Shaping a nanobody against a cyanobacterial GIY-YIG nuclease family protein

Glutamines, glutamates and an exposed loop make a demanding binding site, because water already satisfies their polar groups and a binder must make up for whatever water it displaces. Here such a site lies on a GIY-YIG nuclease family protein from Cyanophyceae, and the binder is a nanobody. All structures and binding effects described are computed predictions, not measurements.

Target sequence: MSSGIFAVATIGNYRLYVGESHQLKPRWTKMMTLLAQGTFPSQKIQQAWEESSKDRRFTFHTAKEISDDAKLFNYRQFLKDTESDRELAP

Starting nanobody: DVQLVESGGGVVQPGGSLRLSCVASGYISGLSSMGWYRQAPGKEREKVAHIYGNGGTNYADSAKGRFTISRDESKNTVYLQMNSLRPEDTAAYYCRAVDAARDVKYWGQGTLVTVSS

Folding the sequences together gives this model.
């Protein structure tokens, strides 16, 4: 069930979709482990993380706000997280 | 702490090749990436190449196609193979390592590369 509120991490000049609000803690913990190991799947995010320690914050958004963001990293996971809601109605 | 020692710099003619090495010692298991920066006289220090924990690499545009970064299996040594060298590659080359968990960056003392006839 979607709560309708989704977390995005800003890392330097990049925005990374993390998950719906209830998924934030477990997903971010896993992402932080990958960033610490230098193994994050996006090299642009890994590099920005290592260079932009002061420009890191979360923001919280509706699905509409996320759908309009073509530059969002990990956007495919957002599509998976909202698949049933989109199939039911616009 | 981590200490970084570079080697392999020298004088080479245009079109030549050099291989730089950087050996890390100390607490190296926490490093998320290692790589090379360079600084030419009168210019700002600039990234040349980095290699990350998963083996992924990133190159500055000026290095692509001519330079190759690699890392030994122990992950304590990183190399920069520099081919087709040009006078504009003349610079001090610095090894850099990052501990992303602690937000700490380490630098070596540098090794000088001079490309001239």
């Amino acid at each position: 069930m979607s709560s309708g509120i989704f977390a995005v991490a800003t890392i330097g000049n990049y925005r990374l979709y993390v998950g719906e609000s209830h998924q934030l803690k477990p997903r971010w913990t896993k992402m932080m482990t990958l960033l610490a190991q230098g193994t994050f799947p996006s090299q642009k995010i890994q590099q920005a993380w290592e260079e932009s320690s002061k420009d890191r914050r979360f923001t919280f958004h509706t699905a509409k706000e996320i759908s309009d963001d073509a530059k969002l990293f990990n956007y495919r996971q957002f599509l998976k997280d909202t698949e049933s809601d989109r199939e039911l109605a616009p | 702490d981590v200490q970084l020692v570079e080697s392999g710099g020298g004088v080479v003619q245009p079109g030549g090749s050099l291989r730089l090495s950087c050996v890390a010692s100390g607490y190296i298991s926490g490093l998320s990436s290692m790589g090379w920066y360079r600084q030419a006289p009168g210019k700002e220090r600039e990234k040349v190449a980095h290699i990350y924990g998963n083996g992924g690499t990133n190159y500055a545009d000026s290095a692509k196609g001519r330079f190759t970064i690699s890392r030994d299996e122990s992950k304590n040594t990183v190399y920069l193979q520099m081919n087709s060298l040009r006078p504009e590659d003349t610079a001090a080359y610095y090894c850099r390592a990052v501990d992303a968990a602690r937000d700490v960056k380490y630098w070596g003392q540098g090794t000088l590369v001079t490309v001239s006839s």

Numbering runs sequentially along each chain, not by an antibody scheme. Every substitution is in the binder, and each round starts from the best design so far, called the parent sequence. At the outset, the binder's CDR1 loop meets target E50, CDR2 spans the target's G38 loop and the helix carrying Q47, and CDR3 reaches target E50 and S53.

Round 1 makes S32D, replacing a CDR1 serine that hydrogen-bonds to target E50. The variant is predicted to be strongly affinity-lowering. No reliable binding geometry emerges, plausibly because the new carboxylate repels the glutamate.

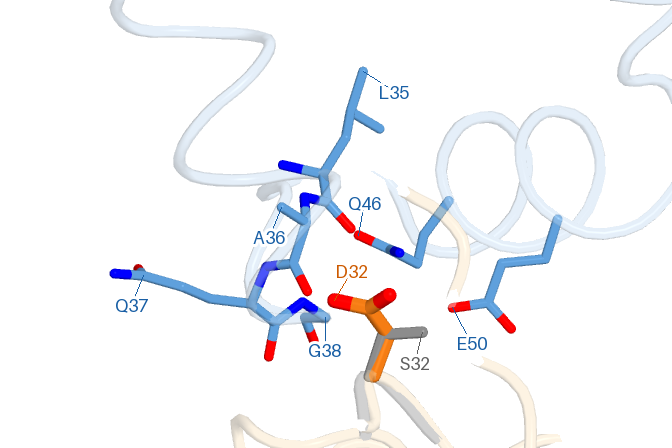
S32D overlaid on the parent pose near target Q46 and E50, with the old side chain gray, the new one orange and target residues blue. Dashes in these pictures mark polar contacts in a single prediction; the discussion ignores those that don't recur across predictions.

Round 2 pairs Y52T with D103A. The CDR2 tyrosine rests against target Q46, Q47 and E50, while the CDR3 aspartate hydrogen-bonds to target S53. In this model, the pair appears to leave the binder far worse at binding. The complex is too uncertain to interpret, though either shorter side chain may fall short of its partners.

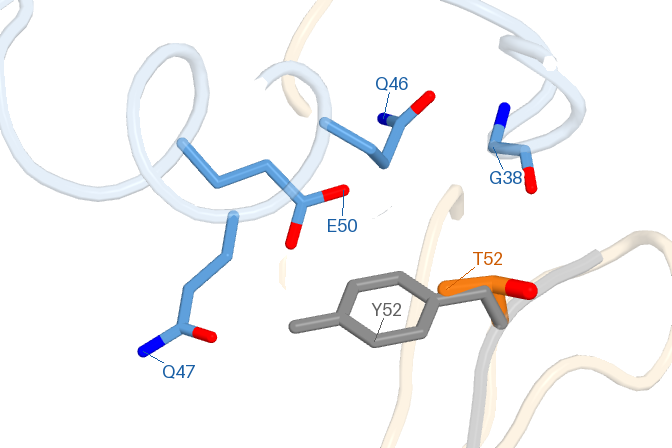
Y52T overlaid on the parent pose, with target Q46, Q47 and E50.

Round 3 combines Y52E, at the same tyrosine, with T57I, at a CDR2 threonine that grazes target Q43. Honestly, the modelled mutant looks like a long step backward. It finds no dependable placement. An added acid near target E50 could be responsible, but the isoleucine cannot be excluded.

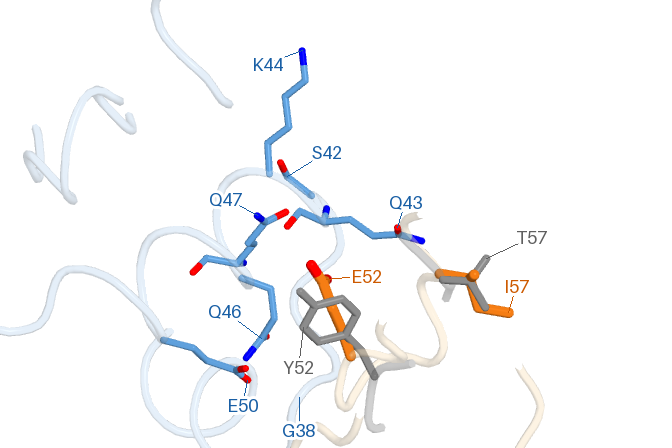
Y52E and T57I overlaid on the parent pose, with target Q43, Q47 and E50.

Round 4 introduces G53R and N58L in CDR2. The glycine shares a backbone hydrogen bond with target G38, and the asparagine hydrogen-bonds to target Q47. Here's the takeaway: predicted binding improves, and both substitutions enter the parent sequence.

Binder R53 keeps the backbone bond, adds a hydrogen bond to the backbone of target Q37, and lies along target Q37, G38 and T39. Binder L58 settles against target Q43, K44 and Q47. Elsewhere, binder Y52 gains contact with target Q43, and binder A100 with target A36 and E50. Even polar residues have hydrocarbon stretches, and covering them probably helps, although neither substitution can be credited alone.

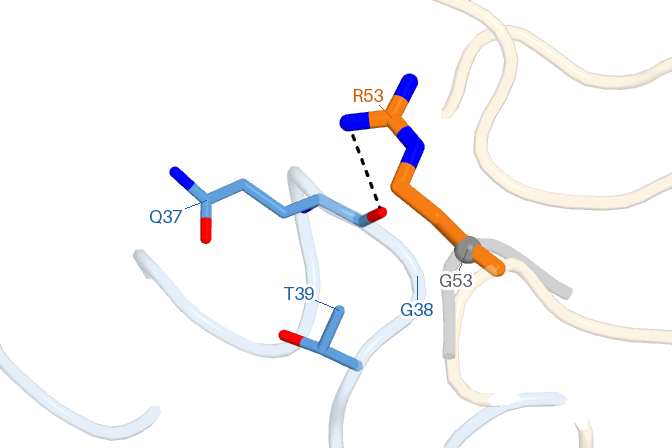
G53R beside target Q37, G38 and T39.

Round 5 tries S33L in CDR1 and K105S in CDR3. Both original residues hydrogen-bond to target E50, the lysine through the glutamate's backbone. With the parent sequence as the baseline, the pair sharply lowers computed affinity. No trustworthy arrangement results, perhaps because that glutamate loses two partners at once.

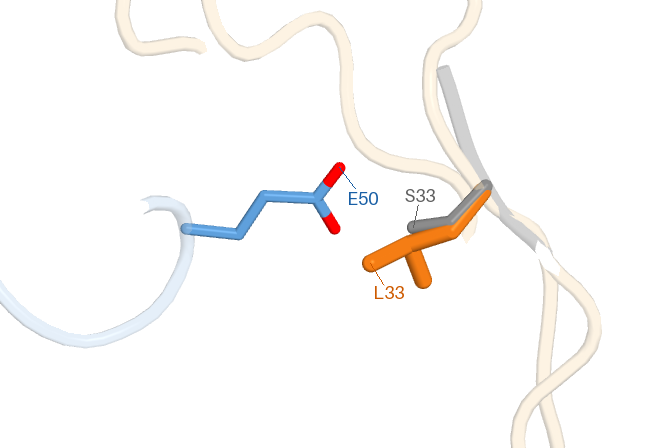
S33L overlaid on the parent pose, with target E50.

Round 6 makes S32G, removing a side chain that hydrogen-bonds to target E50. Relative to the parent sequence, this is predicted to make a much poorer binder. Its contacts cannot be read with confidence. Glycine lacks the beta carbon as well as the hydroxyl, so it may leave a gap or loosen CDR1.

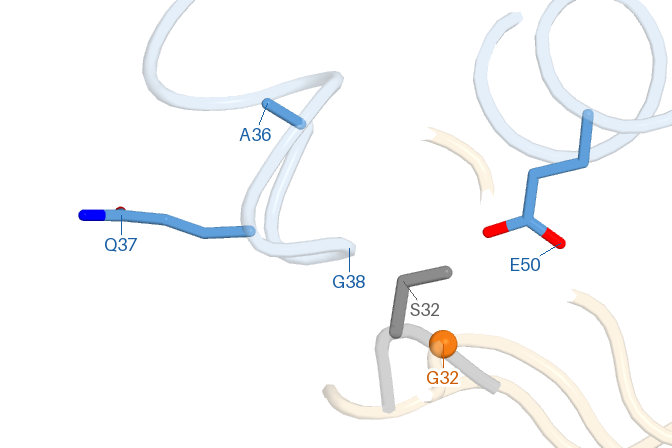
S32G near target A36, Q37, G38 and E50.

Round 7 changes the same serine by S32A and adds G56S, at a CDR2 glycine that skims target Q43. The variant is predicted to be affinity-lowering. Its position on the target is unresolved, so contacts cannot tell which substitution is responsible.

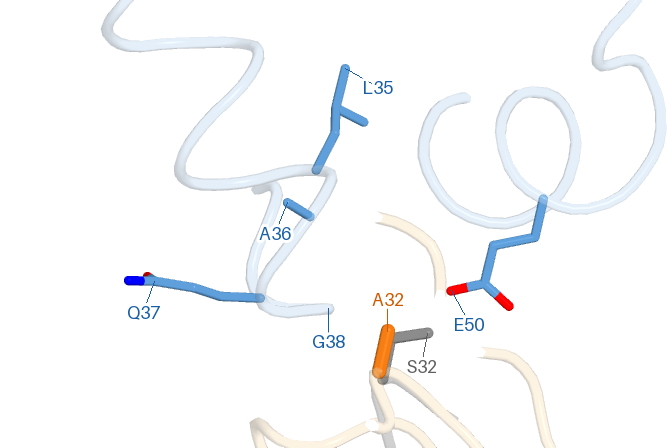
S32A near target L35, A36, Q37, G38 and E50.

Round 8 joins S32D to Y52H. The serine bonds to target E50, while the tyrosine now leans on target Q43, Q46, Q47 and E50 and hydrogen-bonds to Q47. In this model, the binder appears far worse at binding. No convincing complex forms. Since S32D already does badly alone in the starting design, this says little about histidine.

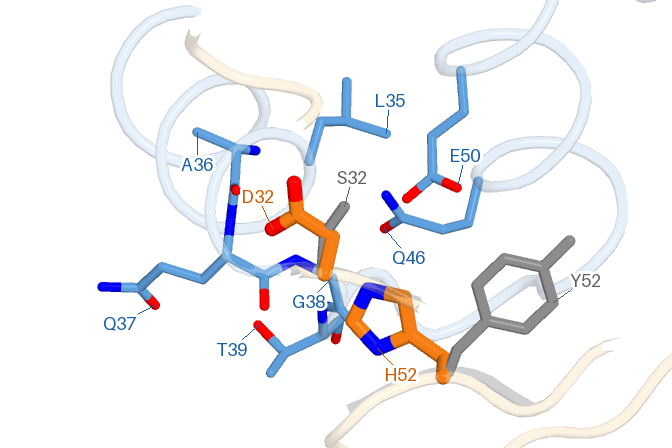
Y52H and S32D overlaid on the parent pose, with target G38, Q46 and E50.

Round 9 makes L31V and R96L. The CDR1 leucine brushes target Q37, and the CDR3 arginine forms a salt bridge with target E51. The modelled mutant looks like a step backward. Neither new residue keeps a consistent target contact. Also lost are the hydrogen bonds from binder Y37 to target E51 and from binder K105 to target E50, along with binder Y52's contact with target Q43. Losing the charge pair is the likelier cause, though it is not tested separately.

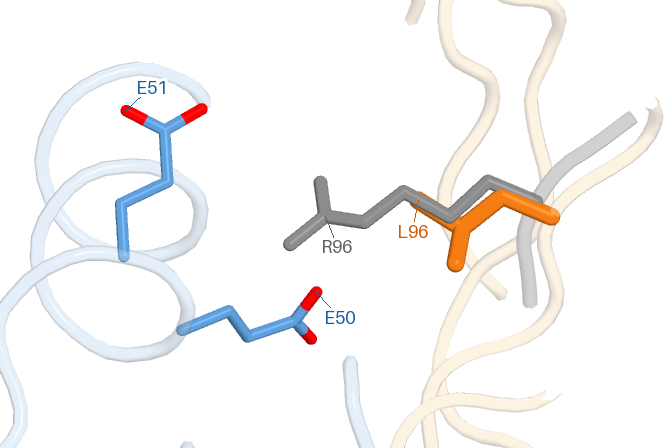
R96L with target E50 and E51.

Round 10 pairs S32A with D99N. The serine hydrogen-bonds to target E50, whereas the CDR3 aspartate has no lasting contact with the target. The takeaway is that computed binding improves, and both substitutions are carried forward.

Binder A32 sits lightly against target A36, Q37, G38, Q46 and E50. Binder N99 finds no regular partner, and binder A100 loses its packing against target E50. These contacts do not explain the gain. Removing a negative charge may ease the approach to the target's glutamates, and the serine's hydrogen bond appears dispensable in this setting.

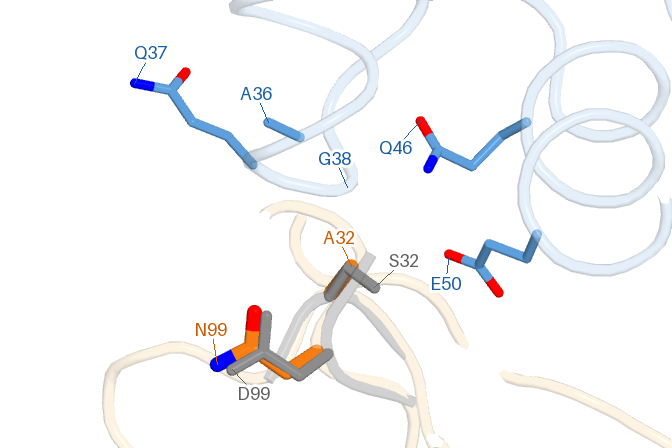
S32A and D99N, with target A36, Q37, G38, Q46 and E50.

Round 11 enlarges two side chains through L58F and A100L. The leucine lies against target Q43, K44 and Q47, and the CDR3 alanine against target A36. Against the parent baseline, the pair greatly lowers predicted affinity. The binder cannot be placed reliably, which suggests that at least one position lacks room for more bulk.

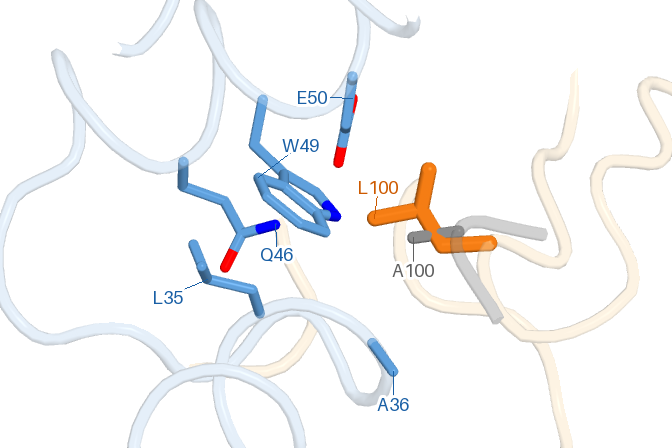
A100L near target L35, A36, W49 and E50.

Round 12 makes Y52Q alone. At this stage the tyrosine contacts target Q43, Q46 and Q47, with a hydrogen bond to Q47. Relative to the parent sequence, Y52Q is predicted to make a better binder, and it is kept.

The glutamine hydrogen-bonds to the backbone of target G38 and F40 and nestles against target G38 and Q46. Binder H50 gains packing with target Q47 and a hydrogen bond to target E50. Binder N54 shifts a hydrogen bond from the backbone of target F40 to that of T39, while binder R53 loses its packing against T39. A neutral amide that both donates and accepts hydrogen bonds, at this reach, seems well suited to the loop's exposed backbone.

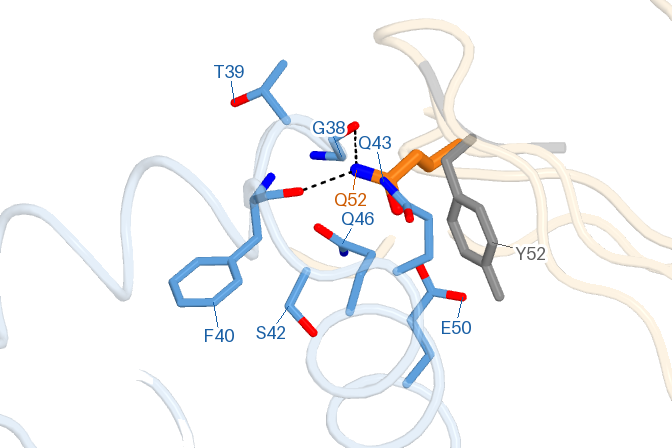
Y52Q among target G38, T39, F40 and Q46.

Round 13 tests N54I. This CDR2 asparagine shares a backbone bond with target G38, and it rests on target T39 and hydrogen-bonds to its backbone. The variant is predicted to be strongly affinity-lowering. No clear binding mode remains. Isoleucine's side chain cannot hydrogen-bond, and its branching may strain the turn.

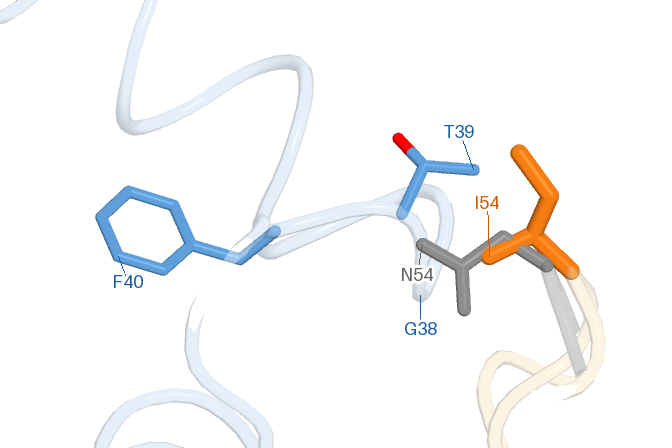
N54I beside target G38, T39 and F40.

Round 14 takes G56S by itself, at the glycine in marginal contact with target Q43. In this model, it appears to leave the binder much worse at binding. The geometry becomes uncertain, and so faint a contact hardly explains the loss. The turn may need backbone angles that favor glycine, which could also account for round 7.

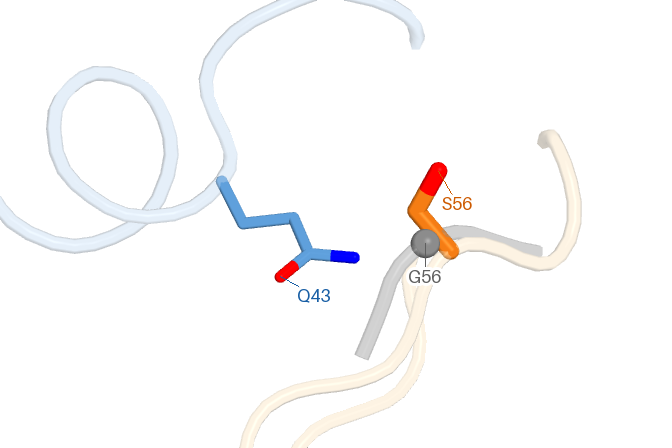
G56S near target Q43.

Round 15 combines Q52V and V98H. The glutamine bonds to the backbone of target G38 and F40, and the CDR3 valine presses against target E50. Frankly, the modelled mutant looks like a large step backward. It has no well-defined fit. Valine cannot reproduce the amide's bonds and histidine may crowd the glutamate, but the two effects cannot be separated.

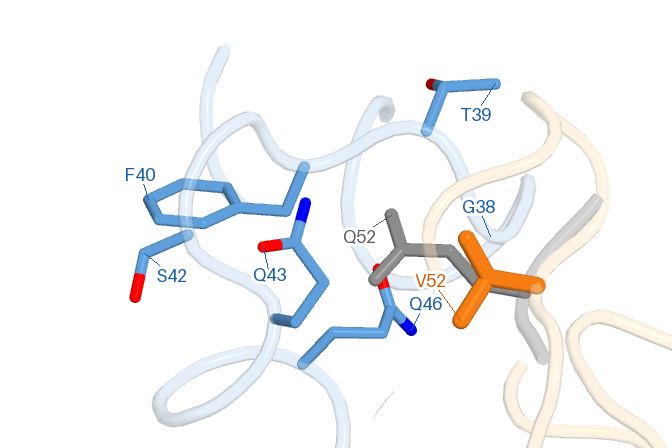
Q52V overlaid on the parent pose, with target G38, F40 and Q46.

Round 16 restores two starting residues through A32S and L58N. The alanine lightly touches target L35 through G38, Q46 and E50, and the leucine covers target Q43, K44 and Q47. Here's the takeaway: predicted binding deteriorates sharply.

Binder S32 and N58 regain their hydrogen bonds to target E50 and Q47, respectively, and binder Q52 picks up contact with target Q43. However, the leucine's packing is gone, and binder R96 loses a salt bridge to target E50. The restored bonds, which must compete with water, may be worth less than what they replace.

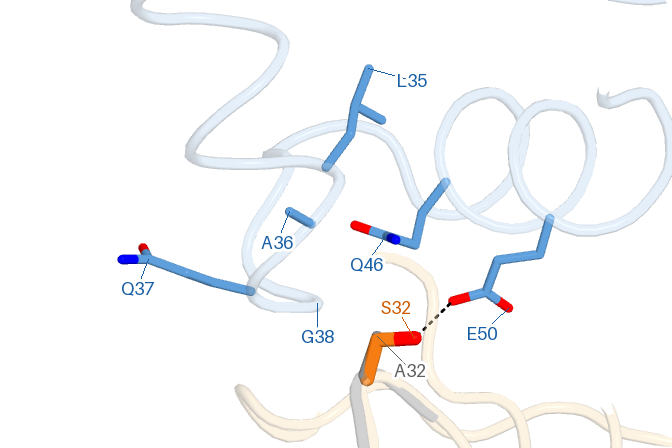
A32S near target A36, Q37, G38, Q46 and E50.

The best design overall comes from round 12 and carries S32A, Y52Q, G53R, N58L and D99N. It is predicted to bind far better than the starting nanobody, with moderate confidence in the modelled interface.

Final sequence: DVQLVESGGGVVQPGGSLRLSCVASGYISGLASMGWYRQAPGKEREKVAHIQRNGGTLYADSAKGRFTISRDESKNTVYLQMNSLRPEDTAAYYCRAVNAARDVKYWGQGTLVTVSS

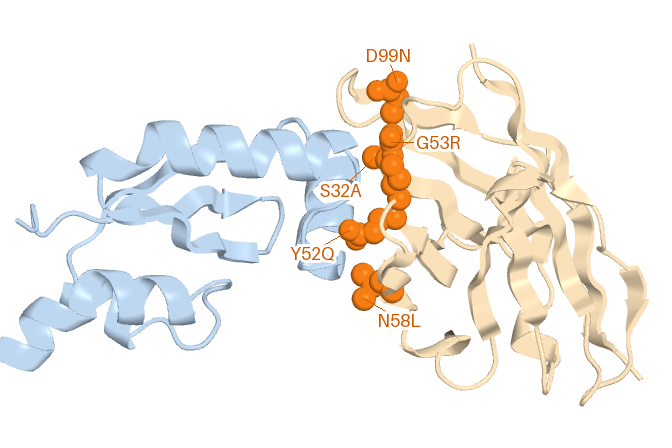
The whole final complex, with the target pale blue, the binder pale orange and side chains that differ from the start as orange spheres.

The predictions favor a binder that engages both the target's loop backbone and its acidic helix. For the loop, target Q37 through F40, they favor hydrogen-bonding side chains in CDR2: glutamine at 52, arginine at 53 and asparagine at 54. Nearby, they favor glycine at binder position 56 and leucine at 58 to cover target Q43, K44 and Q47. Around target E50 and E51, they favor a positive charge at binder R96, supported by hydrogen bonds from binder S33, Y37, H50 and K105, while binder D103 reaches target S53. Compact nonpolar side chains appear to suit binder positions 32, 98 and 100.

The single substitutions argue against aspartate or glycine at binder position 32, isoleucine at 54 and serine at 56. The paired ones suggest, less firmly, avoiding extra bulk at 58, 98 and 100, a short or acidic side chain at 52, and the loss of the basic residues that face the target's glutamates.